# Fitting a minibinder to an ArsR family regulator

An aspartate near the end of the target chain places a negative charge beside a helical surface rich in alanine and other nonpolar residues. The target is an ArsR family transcriptional regulator from Alphaproteobacteria, and its partner here is a minibinder of 74 residues. All structures and binding effects described below are computed rather than measured.

Target sequence: MRQAVTQEELEEAAGMFAALADPARLKILLRLGPGEMSVSDLTDALGEKLTTVSARLKVLYGARLVGRMRRGKQVFYHLADDHVMALVASAVDHACEDH

Starting binder sequence: SRAAARLRVAKIYLIYLGKAMRAGKEKEFERLAGPIYQEYRRRLREARTEEEFERLVEEHRRRMKRALERALAQ

Co-folded model of the target and the binder:
Amino acid sequence: MRQAVTQEELEEAAGMFAALADPARLKILLRLGPGEMSVSDLTDALGEKLTTVSARLKVLYGARLVGRMRRGKQVFYHLADDHVMALVASAVDHACEDH
Amino acid sequence: SRAAARLRVAKIYLIYLGKAMRAGKEKEFERLAGPIYQEYRRRLREARTEEEFERLVEEHRRRMKRALERALAQ
């Protein structure tokens, strides 16, 4: 049986929220919503430098918000799981409140 | 539940927004989809049954798909 939430797990959850506290990183997550993308496709879609996009992906990866896989010479990124988009969607839905 | 349906509606919107962003049509999509998203949030507040929640979610999905298609045609 699982015990109560640990301090380490709380710190990991806080790190995930910290990684989400950036609109540029949120936009990367939105682009990954429909499916995986290579780093090159992401840089083309964002119109930004490879080094900038790679740095943002590194933050998202370290926070366990995205996964990645190597296919030949390319690296593909994807959302870690369905919970990531649910987390972003909940925040957006709350932000869109009109009363 | 209403809460689950609200989350599904938001997720559907964001998935289609992501597709529009990949295609460089974010602004075109948002113009069409923003009002649709707000409409279904309102209708979910008024809905009372799980059947109605499910129907509204699927209608919203179809509307978002059409909004994306129109945005891509711009």

That aspartate is target D93. In the starting model it forms salt bridges with binder R6, on helix 1, and binder R41, on helix 2, and a hydrogen bond with binder Y37. Helix 1 continues across target A89, A86, M85 and L30, then reaches a target loop containing P34, G35 and M37.

Each round makes one or more substitutions in the template, meaning the best design so far. Substitutions always refer to the binder.

## Helix 1 along the target's helices and loop

Round 1 tests K11I, and the predicted outcome is a large loss of affinity. Binder K11 lies against target A86 and A89, whereas the isoleucine rests on M85 and A86. A nonpolar side chain might seem suited to these neighbours, but the result suggests that lysine's charged tip or flexible reach supplies something isoleucine cannot. The template keeps K11.

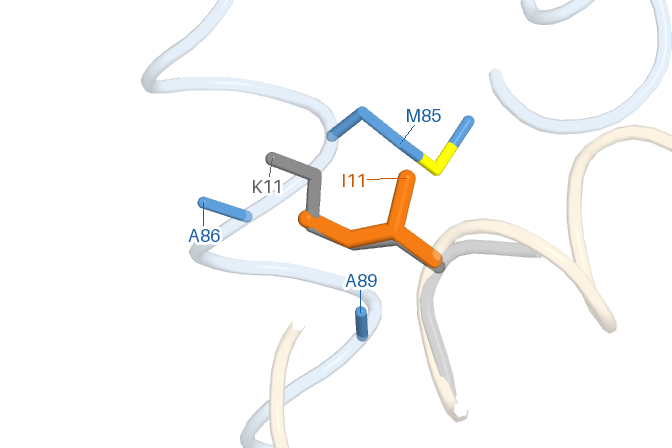
K11I beside target M85, A86 and A89, with the old side chain in gray, the new one in orange and target residues in blue. Dashes in these pictures mark polar contacts in a single prediction; the description keeps to bonds found in a majority of the models.

In the R22D variant of round 2, binding is predicted to be far weaker than in the template. Binder R22 donates hydrogen bonds to the backbone of target R31 and G35 while lying against P34 and M37. Aspartate gives these up for a salt bridge with target R31, and binder M21 gains a backbone hydrogen bond to the same residue. The new charge pair apparently cannot replace arginine's hold on the loop, and R22 stays.

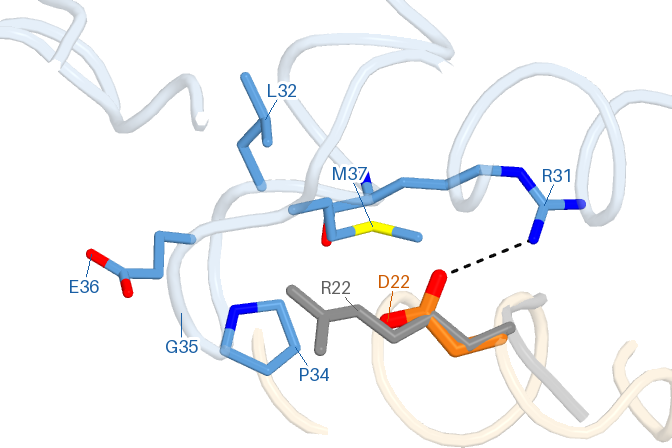
R22D with target R31, P34, G35 and M37.

Engineered into the template in round 3, L7N, A10G and R45E are predicted to loosen binding greatly. Beforehand, binder L7 covers target A86, A89 and S90, binder A10 sits on A89, and R45 of helix 2 only grazes target H99. The variant cannot be placed reliably, so its contacts are unknown. Lost nonpolar surface and glycine's tendency to destabilize helices are plausible causes, but their effects cannot be separated. None of the substitutions is kept.

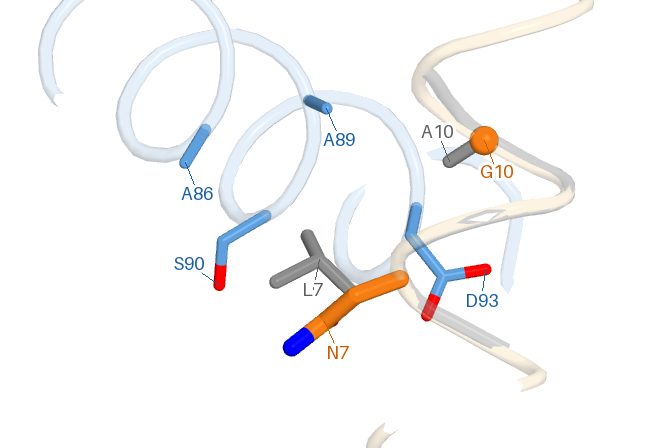
L7N and A10G, laid onto the template's pose, near target A86, A89, S90 and D93.

When K11L is applied in round 4, the models predict that binding should weaken sharply. Lysine's packing against target A86 and A89 gives way to a complex with no dependable arrangement. Leucine favors helices more than isoleucine does, so its failure hints that both are missing something particular to lysine, perhaps the charge. The starting design remains the template.

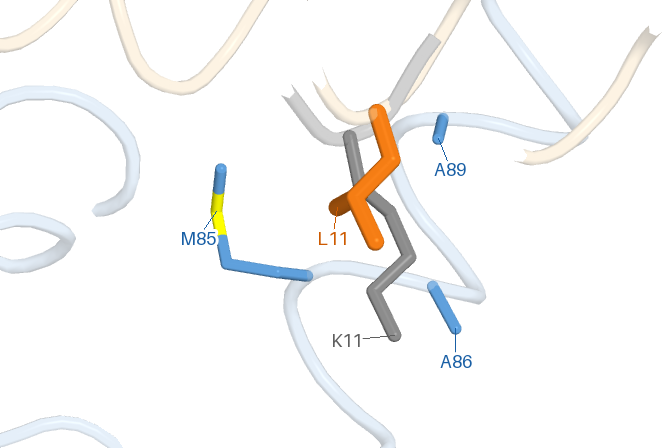
K11L next to target M85, A86 and A89.

In round 5, L14V in the binder is predicted to strengthen binding. The leucine, midway along helix 1, touches target L30, M85, V88, A89 and V92, while the smaller valine retains only L30, A89 and V92.

Its neighbours also shift. Binder K11 leaves target A89, settles against M85 and forms a salt bridge with D82. Binder A10 gains contact with target D93, and binder L7 loses target A89 and S90. A shorter side chain may let the whole helix seat differently, which would explain why less contact at one position helps. L14V enters the template.

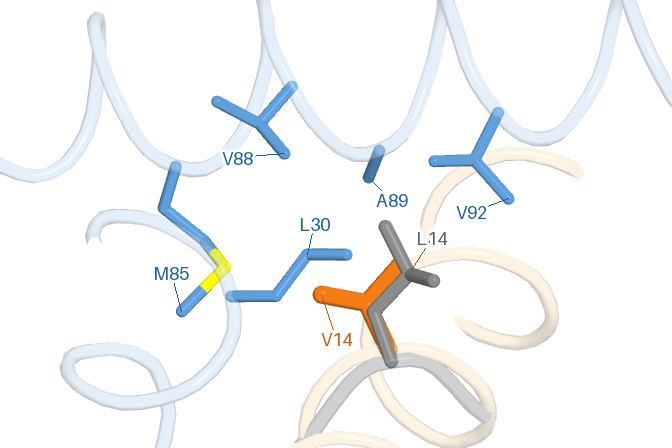
L14V among target L30, M85, V88, A89 and V92.

## The polar edges and the nonpolar centre

Round 6 brings R41Q; relative to the new template, predicted binding deteriorates severely. On helix 2, R41 pairs with target D93 and donates a hydrogen bond to the backbone of target C96. With glutamine, no trustworthy pose emerges. Glutamine can form hydrogen bonds but is shorter and neutral, so reach and positive charge probably matter here. R41 is retained.

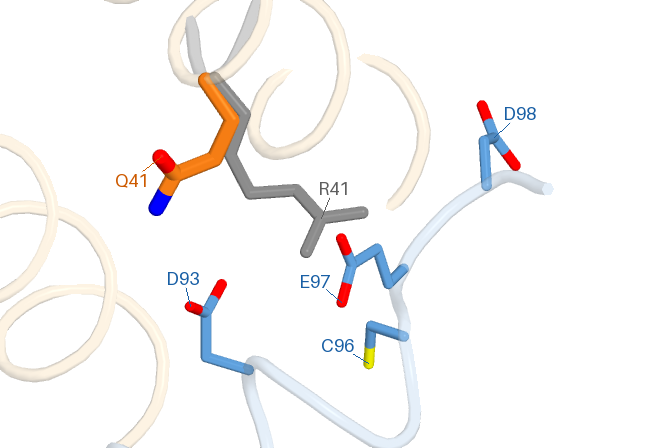
R41Q, laid onto the template's pose, near target D93, C96 and E97.

Round 7 tries V14M, for which the prediction is a steep loss of affinity. Binder V14 fits against target L30, A89 and V92, while the methionine variant has no well-defined placement. Together with the comparison of leucine and valine, this suggests that the site prefers a compact side chain to a longer one. Valine stays.

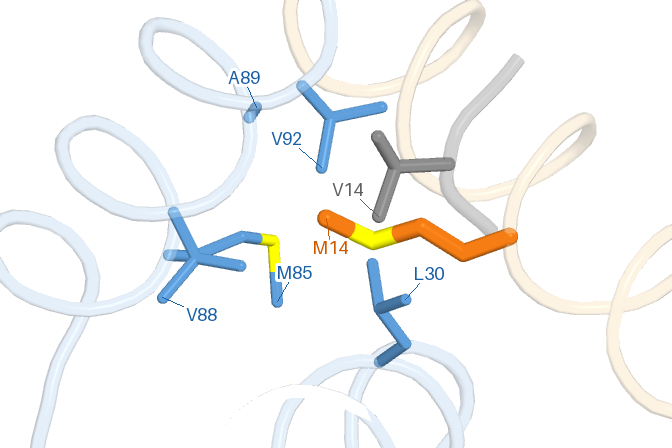
V14M facing target L30, M85, V88, A89 and V92.

In the R22P variant of round 8, the association is computed to be much weaker than in the template. Arginine bonds to the backbone of target R31 and G35 and leans on R31, P34 and M37. The variant's position is uncertain, but proline cannot donate those hydrogen bonds and may also distort helix 1. It is discarded.

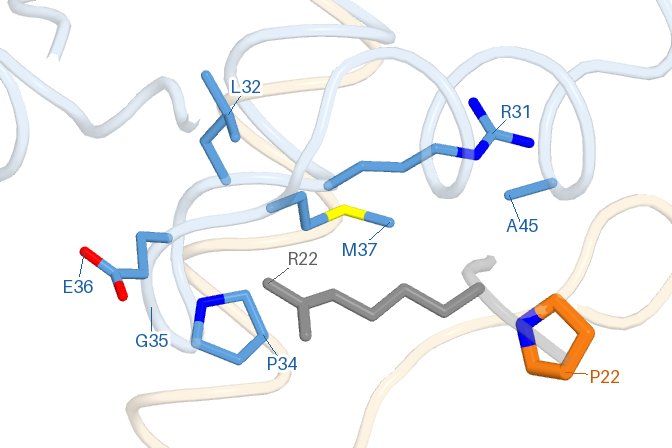
R22P, laid onto the template's pose, by target R31, P34, G35 and M37.

Introduced together in round 9, K11A, V14L and R22W are expected to loosen binding drastically. No reliable complex is found, and the template stands. The set removes the lysine that pairs with target D82, restores the bulkier leucine by target L30, and replaces the arginine that holds the target loop. Each could contribute, although only leucine has been compared on its own.

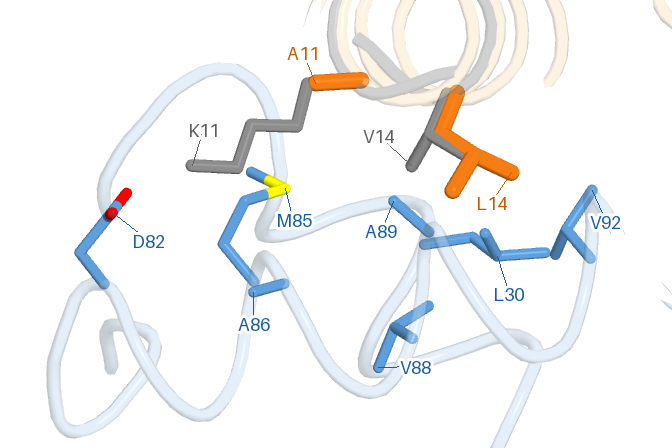
V14L and K11A, laid onto the template's pose, with target L30, D82, M85, A86, A89 and V92.

When L7I, Y13V and R22K are applied in round 10, predicted binding falls far below the template's. In the template, binder L7 rests on target A86, binder Y13 brushes target V92, and binder R22 engages the loop. The variant yields no credible pose and is dropped. Lysine preserves the charge at position 22 but lacks arginine's broad array of hydrogen bond donors. That may matter, as may adding two beta-branched residues to a helix.

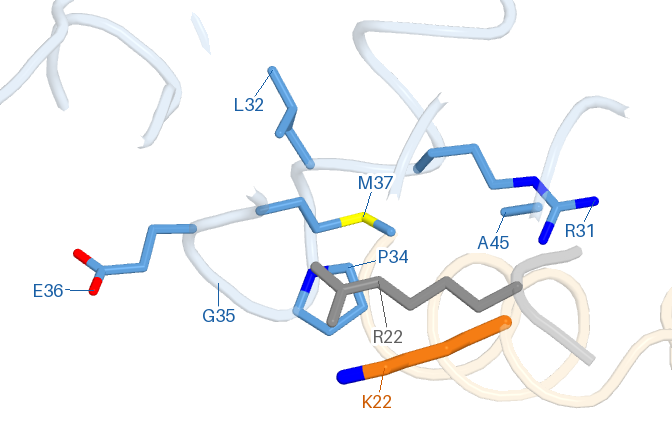
R22K alongside target R31, P34, G35 and M37.

In round 11, K11D in the binder is predicted to weaken binding greatly. Lysine lays its hydrocarbon stem across target M85 and A86 and offers its amine to target D82. The variant's contacts are unresolved, but in the same pose aspartate would shorten that stem and bring like charges together. K11 remains.

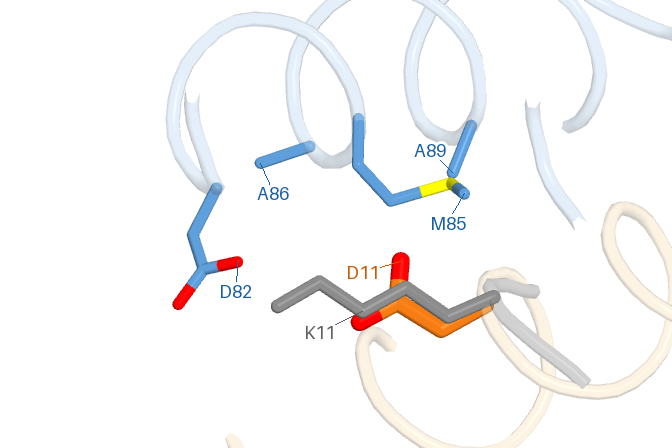
K11D near target D82, M85, A86 and A89.

## Both binder helices around target D93

Round 12 combines A10R, K19I and R41Q; compared with the template, modelled binding deteriorates sharply. Binder A10 sits close against target A89 and D93, binder K19 touches target P34, and binder R41 pairs with D93. The variant cannot be positioned with confidence and is set aside. R41Q is already very damaging alone, so this round says little about its companions.

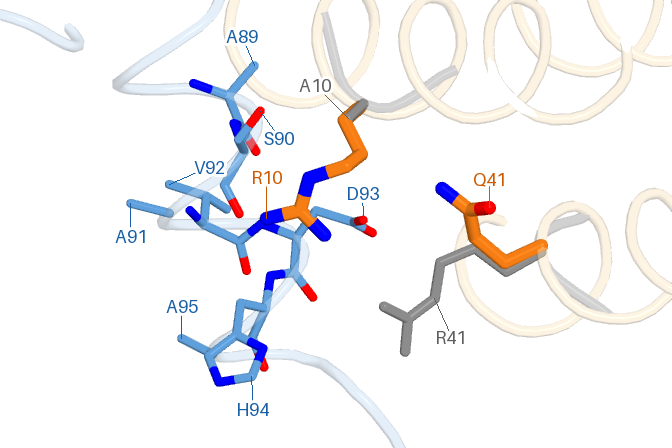
A10R and R41Q, laid onto the template's pose, near target A89, S90, V92 and D93.

Round 13 tests K19Y, Y37R and Q38A, and the predicted outcome is a gain of affinity. Binder Y19 takes over lysine's contact with target P34, and aromatic rings often pack well on proline. Binder R37 replaces tyrosine's hydrogen bond to target D93 with a salt bridge and still touches target C96. Binder A38 loses glutamine's hydrogen bond to the C96 backbone and makes no lasting contact.

Elsewhere, binder L17 meets target L30, while binder V14 leaves target V92. The gain cannot be assigned to any single substitution, and all three join L14V in the template.

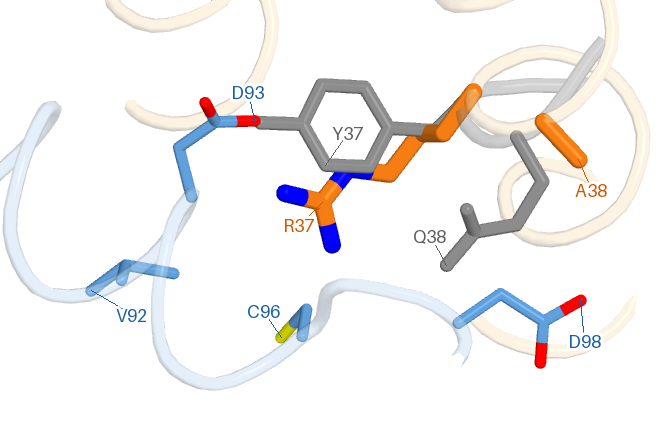
Y37R and Q38A with target V92, D93, C96 and D98.

In the L7F variant of round 14, binding is predicted to be far weaker than in the updated template. Leucine rests on target A86, but phenylalanine only skims target S90, and binder I15 loses its contact with target M85. The ring may be too bulky to lie in leucine's place, disturbing the helix two turns away. L7 is kept.

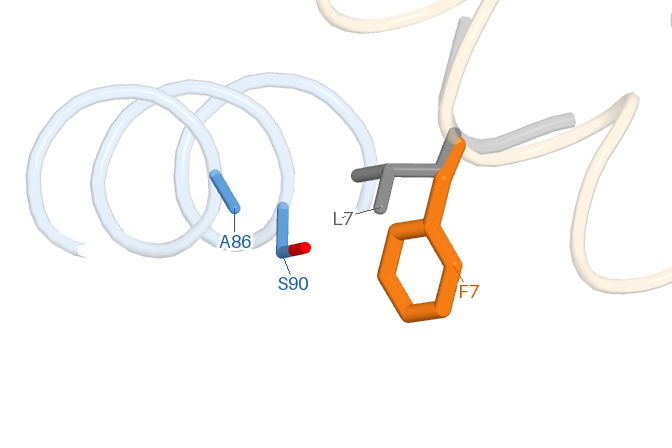
L7F beside target A86 and S90.

Built into the template in round 15, R37K is predicted to preserve binding at about the same level. Arginine's salt bridge with target D93 disappears, and its packing on target C96 dwindles to a light touch. The contacts do not explain why this costs so little, though they imply that this particular bridge is dispensable. With no clear gain, the template keeps R37.

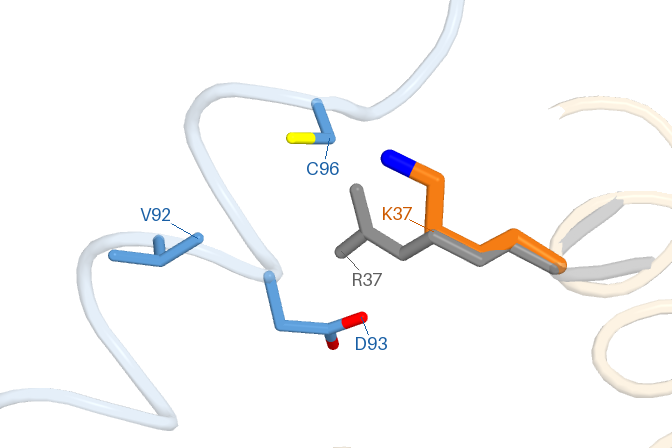
R37K next to target V92, D93 and C96.

When A10Q, V14I and R37K are applied in round 16, binding is expected to weaken greatly. Binder Q10 keeps contact with target A89 and adds hydrogen bonds to S90 and D93. Binder I14 reaches target V92 as well as L30 and A89, and binder K37 again only grazes target C96. Meanwhile, binder R6 loses its salt bridges with target D93 and E97.

Since R37K alone is roughly neutral, suspicion falls on the larger residues at positions 10 and 14, which may make local contacts at the expense of the helix's overall fit. The set is rejected.

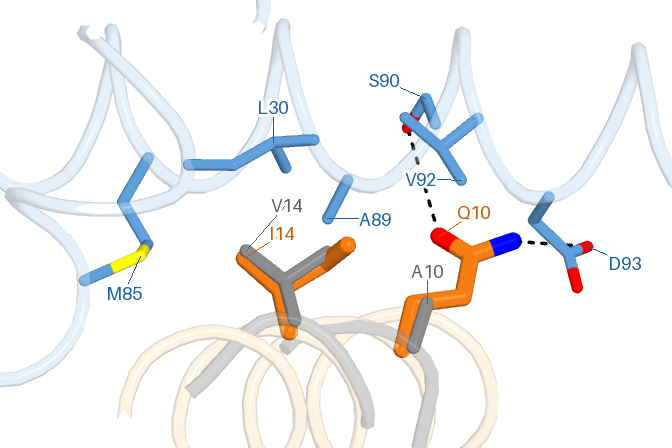
V14I and A10Q against target L30, M85, A89, S90, V92 and D93.

In round 17, R37D in the binder is predicted to weaken binding, clearly but less severely. Aspartate keeps neither the bridge to target D93 nor the contact with C96. Binder Y13, L17 and R41 also lose their packing on target V92, L30 and E97, respectively, although binder V14 regains V92. Because lysine is tolerated here, a likely cause is negative charge facing an acidic stretch of the target. R37 stays.

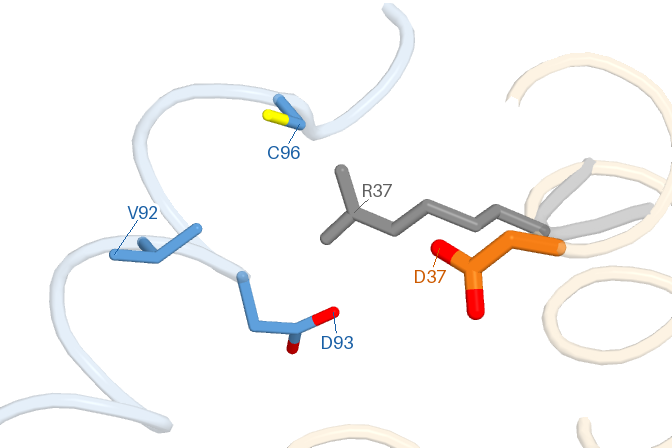
R37D near target V92, D93 and C96.

## Target D82 and the loop

Round 18 brings K11Q, R22Q and E26V; relative to the template, computed binding deteriorates heavily. In the template, binder K11 pairs with target D82, binder R22 bonds to the backbone of target R31 and G35, and E26 of helix 2 lightly touches R31. The variant has no reliable pose and is not adopted. Losing both basic side chains is a plausible cause, given the earlier single substitutions, but a role for E26V cannot be excluded.

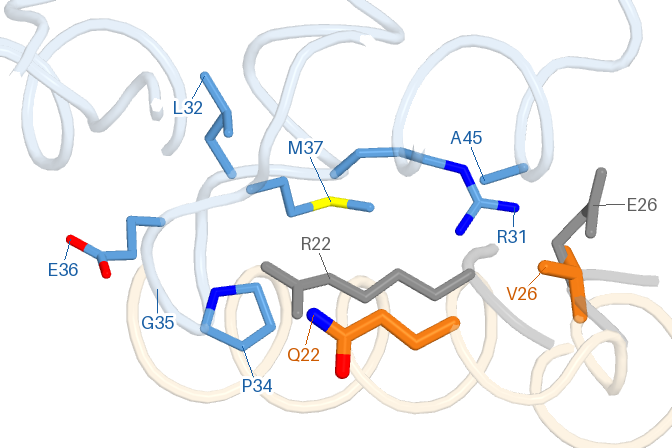
R22Q and E26V with target R31, P34, G35 and M37.

## What this surface asks of a binder

The best design carries L14V, K19Y, Y37R and Q38A. It is predicted to bind far better than the starting design, and its interface is modelled with confidence.

Final binder sequence: SRAAARLRVAKIYVIYLGYAMRAGKEKEFERLAGPIRAEYRRRLREARTEEEFERLVEEHRRRMKRALERALAQ

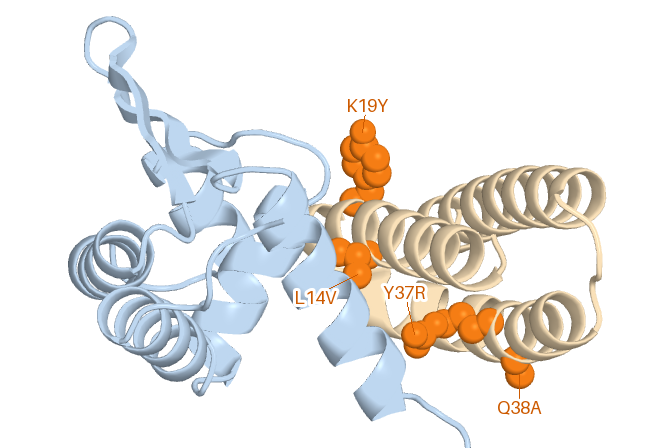
The final complex, with the target in pale blue, the binder in pale orange and side chains that differ from the start as orange spheres.

At the centre of the interface, the predictions favor compact nonpolar side chains. Valine at binder position 14, against target L30 and A89, does better than leucine or methionine, and leucine at position 7 does much better than phenylalanine. Alanine is the cautious choice at position 10, although its replacements are tested only in combinations. Binder Y13, I15, L17, Y19 and M21 complete the packing, with their individual worth untested.

Around that centre, the predictions favor long, positively charged side chains: binder K11 for target D82, binder R22 for the backbone of target R31 and G35, and binder R41 for target D93 and E97. Binder R6 pairs with those last two acids as well, but is never varied. Position 37 is more forgiving and accepts arginine or lysine.

The models disfavor acidic residues at binder positions 11, 22 and 37, nonpolar replacements for K11, proline at 22 and glutamine at 41. They also warn against adding central bulk merely to gain contacts, since the designs they prefer combine a close-fitting helix 1 with intact polar contacts on either side.